Substitutions in an antibody Fv designed against UPF0235 protein J0J09_11950

The starting design was an antibody Fv directed at UPF0235 protein J0J09_11950 from Alphaproteobacteria (the sequence shown may be a single domain of it). All structures and outcomes here were computed by comparing predicted complexes, and none was measured. Residues are numbered sequentially along each chain.

Target: MKPAFELRPGGVRLHIRATPNAGLDRIDGFETRDDGAAVLRVRVSAVPDKGKANAALIALLARTLGVPKSAITLVAGETARFKTLEIAGDPATLADALAHLG

Starting Fv: VH: QVQLVQSGAEVKKPGASVKVSCKASGYTFTSHFMQWVRQAPGQGLEWMGEIIPNNGDTEYTENFKDRVTMTRDTSTSTVYMELSSLRSEDTAVYYCARFEVLGYQIIGMDVWGQGTLVTVSS VL: DIQMTQSPSSLSASVGDRVTITCGASENVLNWFNWYQQKPGKAPKLLIYGASNLLDGVPSRFSGSGSGTDFTLTISSLQPEDFATYYCQNTLDDPFTFGQGTKVEIK

Predicted starting complex, target first:
Amino acid sequence: MKPAFELRPGGVRLHIRATPNAGLDRIDGFETRDDGAAVLRVRVSAVPDKGKANAALIALLARTLGVPKSAITLVAGETARFKTLEIAGDPATLADALAHLG
Amino acid sequence: QVQLVQSGAEVKKPGASVKVSCKASGYTFTSHFMQWVRQAPGQGLEWMGEIIPNNGDTEYTENFKDRVTMTRDTSTSTVYMELSSLRSEDTAVYYCARFEVLGYQIIGMDVWGQGTLVTVSS
Amino acid sequence: DIQMTQSPSSLSASVGDRVTITCGASENVLNWFNWYQQKPGKAPKLLIYGASNLLDGVPSRFSGSGSGTDFTLTISSLQPEDFATYYCQNTLDDPFTFGQGTKVEIK
């Protein structure tokens, strides 16, 4: 089973499933995909502007995890519902914050 | 109850610096980002920047990045905003405000300090 | 930077009137958009977050609508205590800019 986040030198790598949402953007917790890989579920606004939707995702995670937006980089899945982020910071501190989301 | 209590009014001369404090109580200090907003007399609100109390990271607007320093002291649950090279146009009320995230949803600046008047006059 | 433009800059209305204030954003801010009320000599007070959600304790005569770039604050029946200046704010991208304000005066 692949975890939803992985420790790296200088941060963590986080795997996300982004779900369209008409209401407020929010984090829903972890889930396991059909292939056994875990992801963090996040509801984001369903909008034509994918750049704004990704910005909202990053802003929501930044404030929830207590890191600046500049610490979060989208590294895969720019236009896809399954996305991968890299989050700079102390890996142990970030891992603890992420674990408390589930 | 959640409170932000700011230091008292200051009168400064051009070229001086001012350091405004904002003491938080009634919540876990490191759980929320802290914002600074100023309002010149008869004018609107101007967002200056924010600080992450947990690690001290800051973000400033371009207008202020060369003159503002935001710091915090986690042992006293206090944030500070220092503005240097003061000019008469820096005369304003300076507010701290926390940024609320509730139930993993973005809210906004839900609690504000009472404001600190800084008067810059020659 | 995202510019927030309020209209009108000021207005006068009678108790009981329906008041509408608009705010335009120079870029799409989704629904990451707030309204604040400020009375003279006081700190601003959050009224509405996420474009349309009333903060607990805010009277139901206040409502917000819109998304993207065009937003509206409505006071359905103006009360004497609603004399204040109202500000919109972008909460999506820093700087988290405010509109220039709309002063509501009671006749």

In the starting model, VL CDR-L1 lay against a target helix and the loops beside it. VL Trp32 covered target Ala56, Ala59 and Leu60 and hydrogen-bonded to Asp25, while VL Glu27 and Asp93 formed salt bridges with target Lys52. Further along, target Arg63 was surrounded by VH Phe33, Phe99 and Ile106 and VL Phe96, and paired with VH Glu50. CDR-H2 rested on the target loop from Gly66 to Pro68, and CDR-H3 reached the strand carrying Arg26 and Ile27. Each mutant below was compared with its parent, meaning the best design up to that point.

For VH D57Y, the computed result was a gain in binding over the parent. Asp57, in CDR-H2, had only grazed target Pro68, whereas the tyrosine packed against it. Aromatic rings stack well on proline, and this probably put an underused loop surface to work. The substitution was kept.

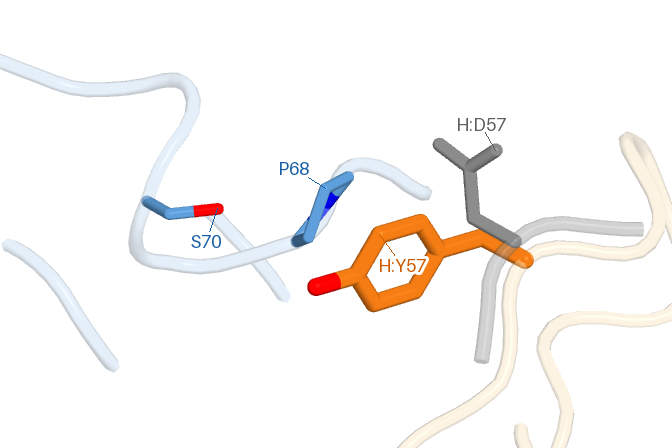
VH D57Y near target Pro68 and Ser70, with the old side chain in gray, the new one in orange and target residues in blue. The close-ups each come from a single predicted structure, whose polar contacts are dashed; the text follows the consensus of the predictions, so the two can differ.

As a result of VL L30A, much of the predicted affinity was lost. Leu30, in CDR-L1, had lain against target Val47 and Lys52, and the alanine mutant could not be placed reliably on the target. A methyl group presumably fell short of the greasy surface formed by the valine and the lysine's carbon chain. Leu30 stayed.

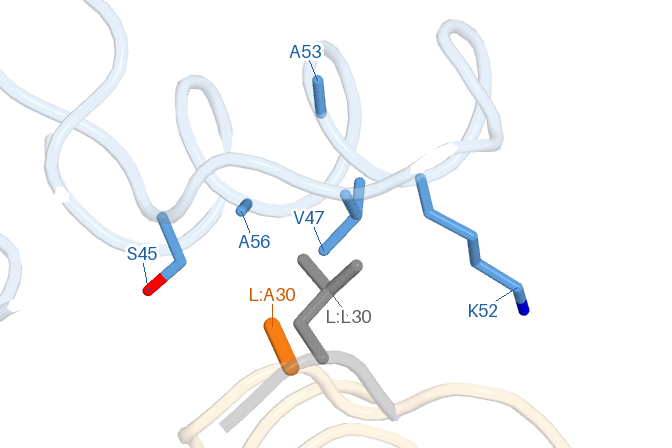
VL L30A with target Ser45, Val47, Lys52, Ala53 and Ala56.

In the VH Y104G mutant, modelled recognition of the target improved. Tyr104, in CDR-H3, had contacted target Ile27, Thr64 and Leu101 and hydrogen-bonded to the His100 backbone. Glycine gave all that up, retaining only the main-chain hydrogen bond to Ile27. The contact changes alone did not explain the gain, but the loop may have settled against the strand more easily without a side chain. This mutant became the parent.

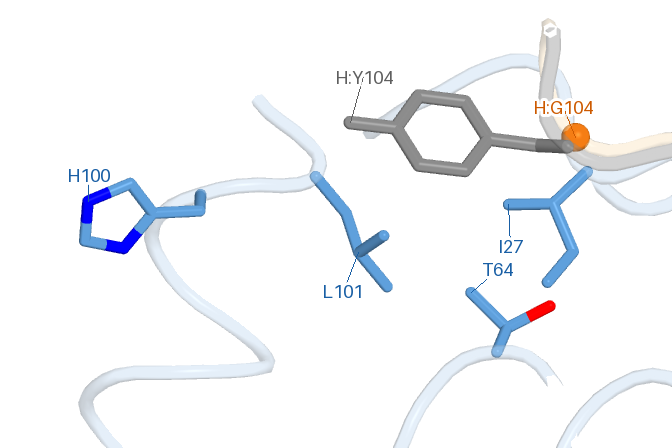
VH Y104G with target Ile27, Thr64, His100 and Leu101.

VH E50R, VH G104Q and VL N53L, placed together in the parent, shifted predicted binding sharply for the worse, and no dependable complex emerged. Glu50 had paired with target Arg63, so arginine there would have set like charges side by side. Glutamine put bulk back next to target Ile27, and Asn53 in CDR-L2 had only brushed target Leu24. The blame could not be divided, and all three were dropped.

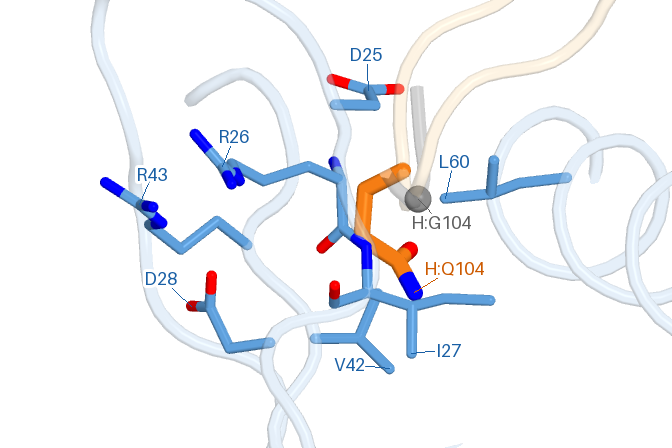
VH G104Q, overlaid on the parent's pose, with target Asp25 to Asp28, Val42, Arg43 and Leu60.

With VL Y49L, the Fv was expected to bind about as before. This framework position packed on target Leu24 as either tyrosine or leucine, which suggested that a nonpolar surface was enough. VH Val101 also picked up contact with target Arg63, without evident benefit. The parent kept Tyr49.

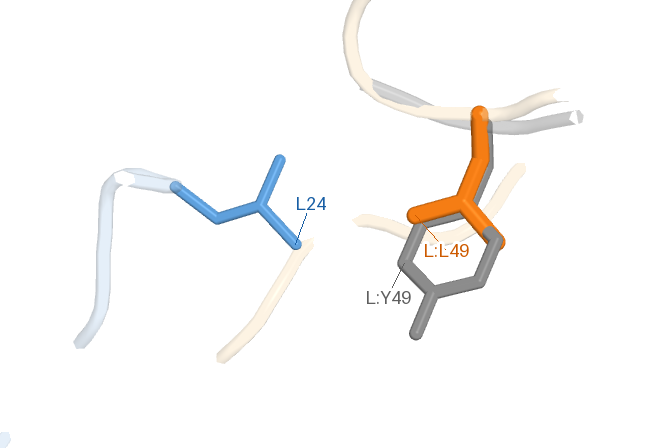
VL Y49L beside target Leu24.

For VH I106A, the prediction was better binding than the parent's. Ile106, in CDR-H3, had pressed on target Leu60 and Arg63, while alanine only skimmed those two and Leu24. Around it, VH Val101 met Arg63, and VH Gln105 and VL Asn31 gained hydrogen bonds to the target backbone at Leu24 and Ala22, respectively, although VH Glu50 lost its salt bridge. The smaller side chain seemed to let the neighbouring loops seat better. Ala106 was carried forward.

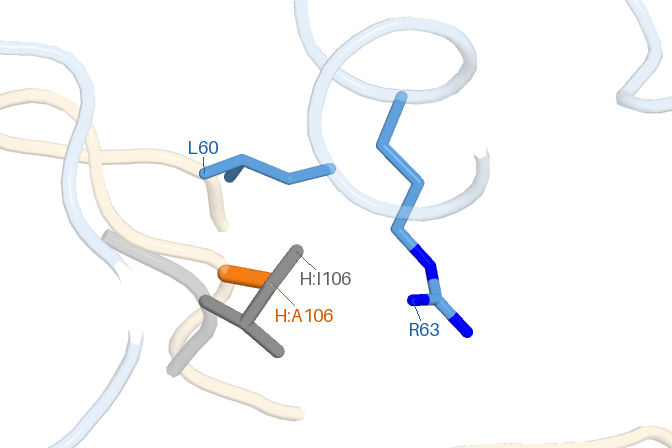
VH I106A with target Leu60 and Arg63.

Combining VH F99L, VL N31I and VL W32F cost a great deal of predicted affinity and left the binding mode uncertain. Phe99 had packed on target Arg63, Asn31 had hydrogen-bonded to the backbone of target Ala22 and Gly23, and Trp32 had spanned the helix face while bonding to target Asp25. Neither isoleucine nor phenylalanine can make those side-chain hydrogen bonds, and leucine offers arginine no aromatic face. Any of these could have mattered, and none was kept.

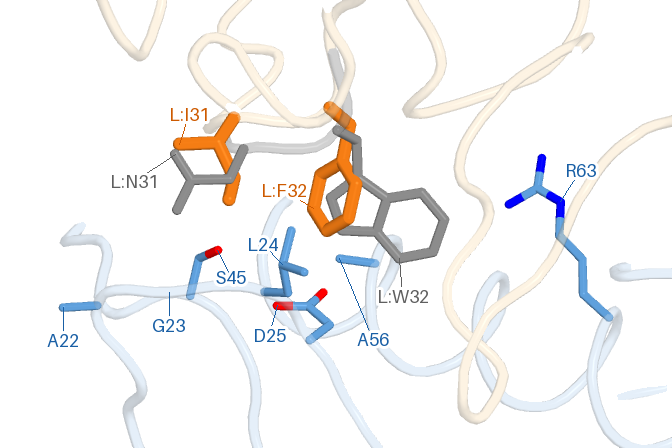
VL W32F and N31I with target Ala22 to Asp25, Ser45, Ala56 and Arg63.

In the VH Y57N mutant, computed recognition was poorer than in the parent. Asparagine still packed on target Pro68, but presumably covered it less well than the ring had. VL Asn31 also lost its contacts with target Ala22 and Gly23, and the return of the salt bridge between VH Glu50 and target Arg63 did not compensate. Tyr57 remained.

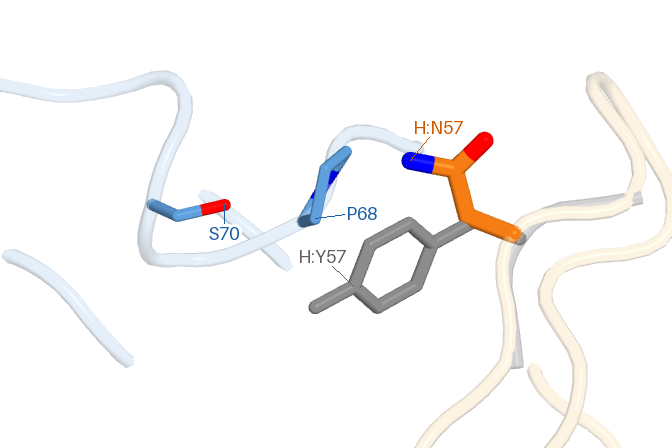
VH Y57N with target Pro68 and Ser70.

Introducing VH Y57D, VH F99D and VL D94T moved predicted binding in an unfavorable direction. Asp99 traded aromatic packing on target Arg63 for a salt bridge. Meanwhile, Asp57 hardly reached target Pro68, and Thr94 in CDR-L3 gave up the salt bridge that Asp94 had made with target Lys69. Reverting position 57 undid an earlier gain, so the value of Asp99 itself stayed unknown. The parent was unchanged.

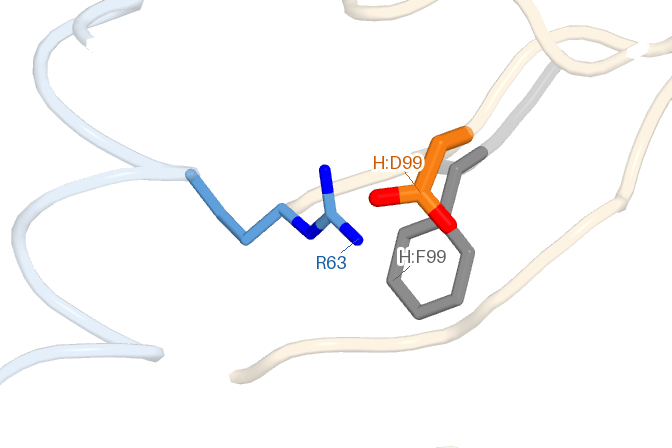
VH F99D beside target Arg63.

With VH F99R, VL E27G and VL F96I, the Fv was predicted to bind far less avidly, and its position on the target was unresolved. Both phenylalanines had packed on target Arg63, which would now face another positive charge, and glycine removed the salt bridge from Glu27 to target Lys52. Poorer charge matching was a plausible cause, though no substitution was isolated. The set was discarded.

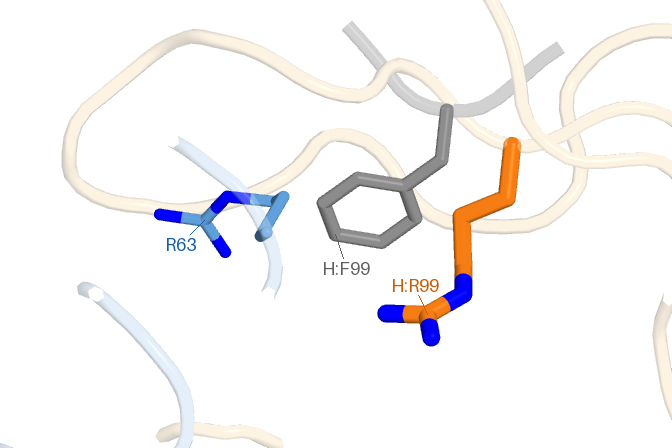
VH F99R beside target Arg63.

For VH Y57V, VH G104P and VL E27V together, the computed result was a large loss, again without a trustworthy complex. The valines removed the ring on target Pro68 and the acid paired with target Lys52. Proline restricts the backbone and lacks an amide hydrogen, so it may have disturbed the main-chain pairing with target Ile27. These possibilities could not be separated, and the parent stood.

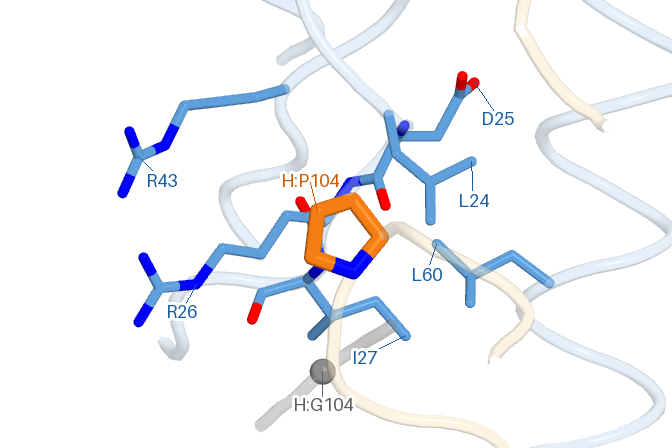
VH G104P, overlaid on the parent's pose, with target Leu24 to Ile27, Arg43 and Leu60.

As a result of VH N55S, VL N28Q and VL F96L, predicted affinity rose. The longer Gln28 preserved the backbone hydrogen bond to target Lys52 and also packed against that residue. Ser55 shed the faint contacts of Asn55 with target Gly66 and Pro68, and Leu96 drew back from target Arg63. Nearby, VL Leu92 gained a backbone hydrogen bond to target Lys69. No single substitution could be credited, and all three entered the parent.

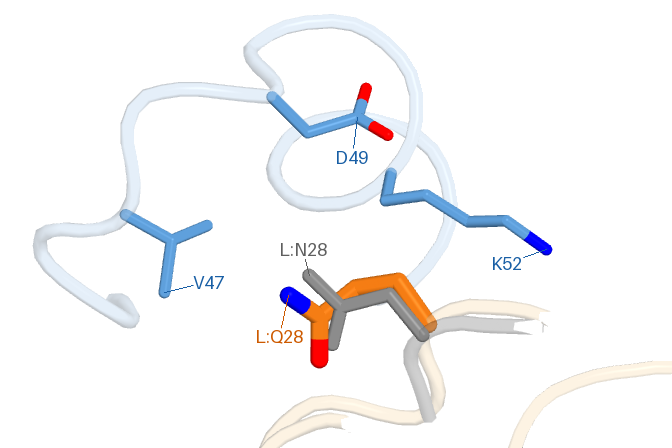
VL N28Q with target Val47, Asp49 and Lys52.

In the VL D94Q mutant, modelled recognition was roughly equal to the parent's. The salt bridge to target Lys69 became a hydrogen bond, and VL Asn31 lost its packing on target Gly23. The adjacent VL Asp93 took up a salt bridge with Lys69, which may have cushioned the change. Asp94 was retained.

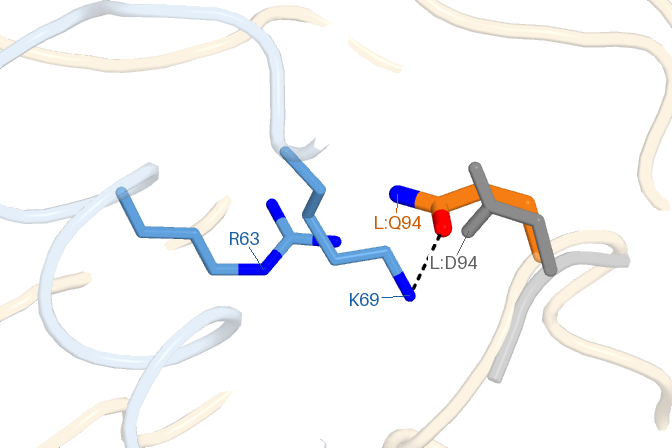
VL D94Q with target Arg63 and Lys69.

VH Y57F, VH V101K and VL L96I, when added to the parent, weakened predicted binding. Phe57 still lay on target Pro68, and Ile96 was as marginal to target Arg63 as leucine had been. Lys101 exchanged valine's packing on Arg63 for hydrogen bonds to the backbone of target Arg63 and Thr64, while VH Gln105 lost its bond to target Leu24 and VL Asn31 left Gly23 and Leu24. That loosening may have caused the decline, but it could not be traced to one substitution. None was adopted.

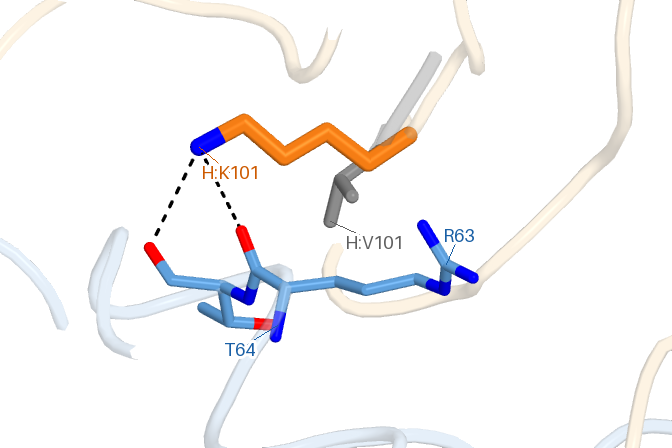
VH V101K with target Arg63 and Thr64.

With VH G104I, the Fv was expected to bind much less avidly. Isoleucine kept the main-chain bond to target Ile27 and added packing there, while VH Tyr57 gained a hydrogen bond to target Ser70 and VL Asn53 packed on target Leu24. However, VH Gln105 lost its bond to the Leu24 backbone, and VL Asn31 came away from Gly23 and Leu24. As with tyrosine, side-chain contact at 104 was no advantage, and the branched isoleucine may have pried the neighbouring residues off the target. Gly104 stayed.

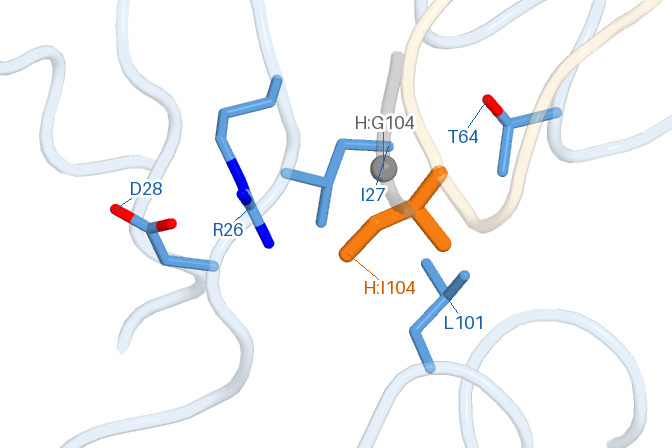
VH G104I with target Arg26, Ile27, Asp28, Thr64 and Leu101.

The best design overall carried VH N55S, D57Y, Y104G and I106A with VL N28Q and F96L. It had a confidently modelled interface and was predicted to bind far better than the starting Fv.

Final Fv: VH: QVQLVQSGAEVKKPGASVKVSCKASGYTFTSHFMQWVRQAPGQGLEWMGEIIPNSGYTEYTENFKDRVTMTRDTSTSTVYMELSSLRSEDTAVYYCARFEVLGGQAIGMDVWGQGTLVTVSS VL: DIQMTQSPSSLSASVGDRVTITCGASEQVLNWFNWYQQKPGKAPKLLIYGASNLLDGVPSRFSGSGSGTDFTLTISSLQPEDFATYYCQNTLDDPLTFGQGTKVEIK

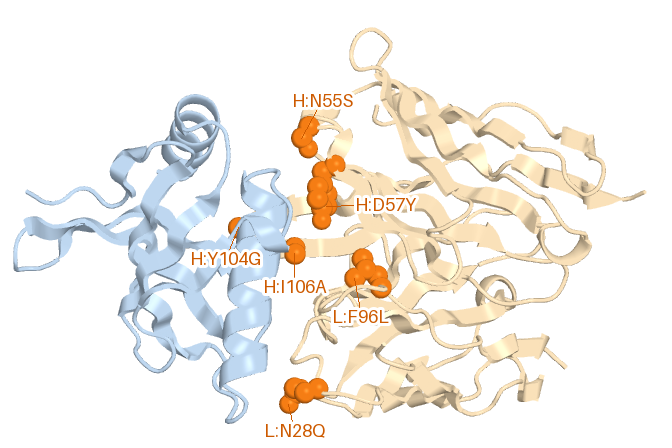
The whole final complex, with the target in pale blue, the Fv in pale orange and side chains that differ from the start as orange spheres.

For this target, the predictions most clearly favored leucine over alanine at VL 30 against target Val47 and Lys52, an aromatic ring at VH 57 on target Pro68, and small residues in CDR-H3: glycine at VH 104 beside target Ile27 and alanine at VH 106 near target Leu60 and Arg63. The best model also had VL Trp32 across the helix, VL Asn31 and VH Gln105 on the target loop around Leu24, VH Phe33, Phe99 and Val101 around target Arg63, and acidic VL residues facing target Lys52 and Lys69, although most of these were never varied alone. VL 49 tolerated leucine, and VL 94 tolerated glutamine. The predictions argued against bulk at VH 104 and against changes that loosen contact with target Gly23 and Leu24. On the weaker evidence of combined mutants, they also discouraged positive charge near target Arg63 and removal of the acid at VL 27.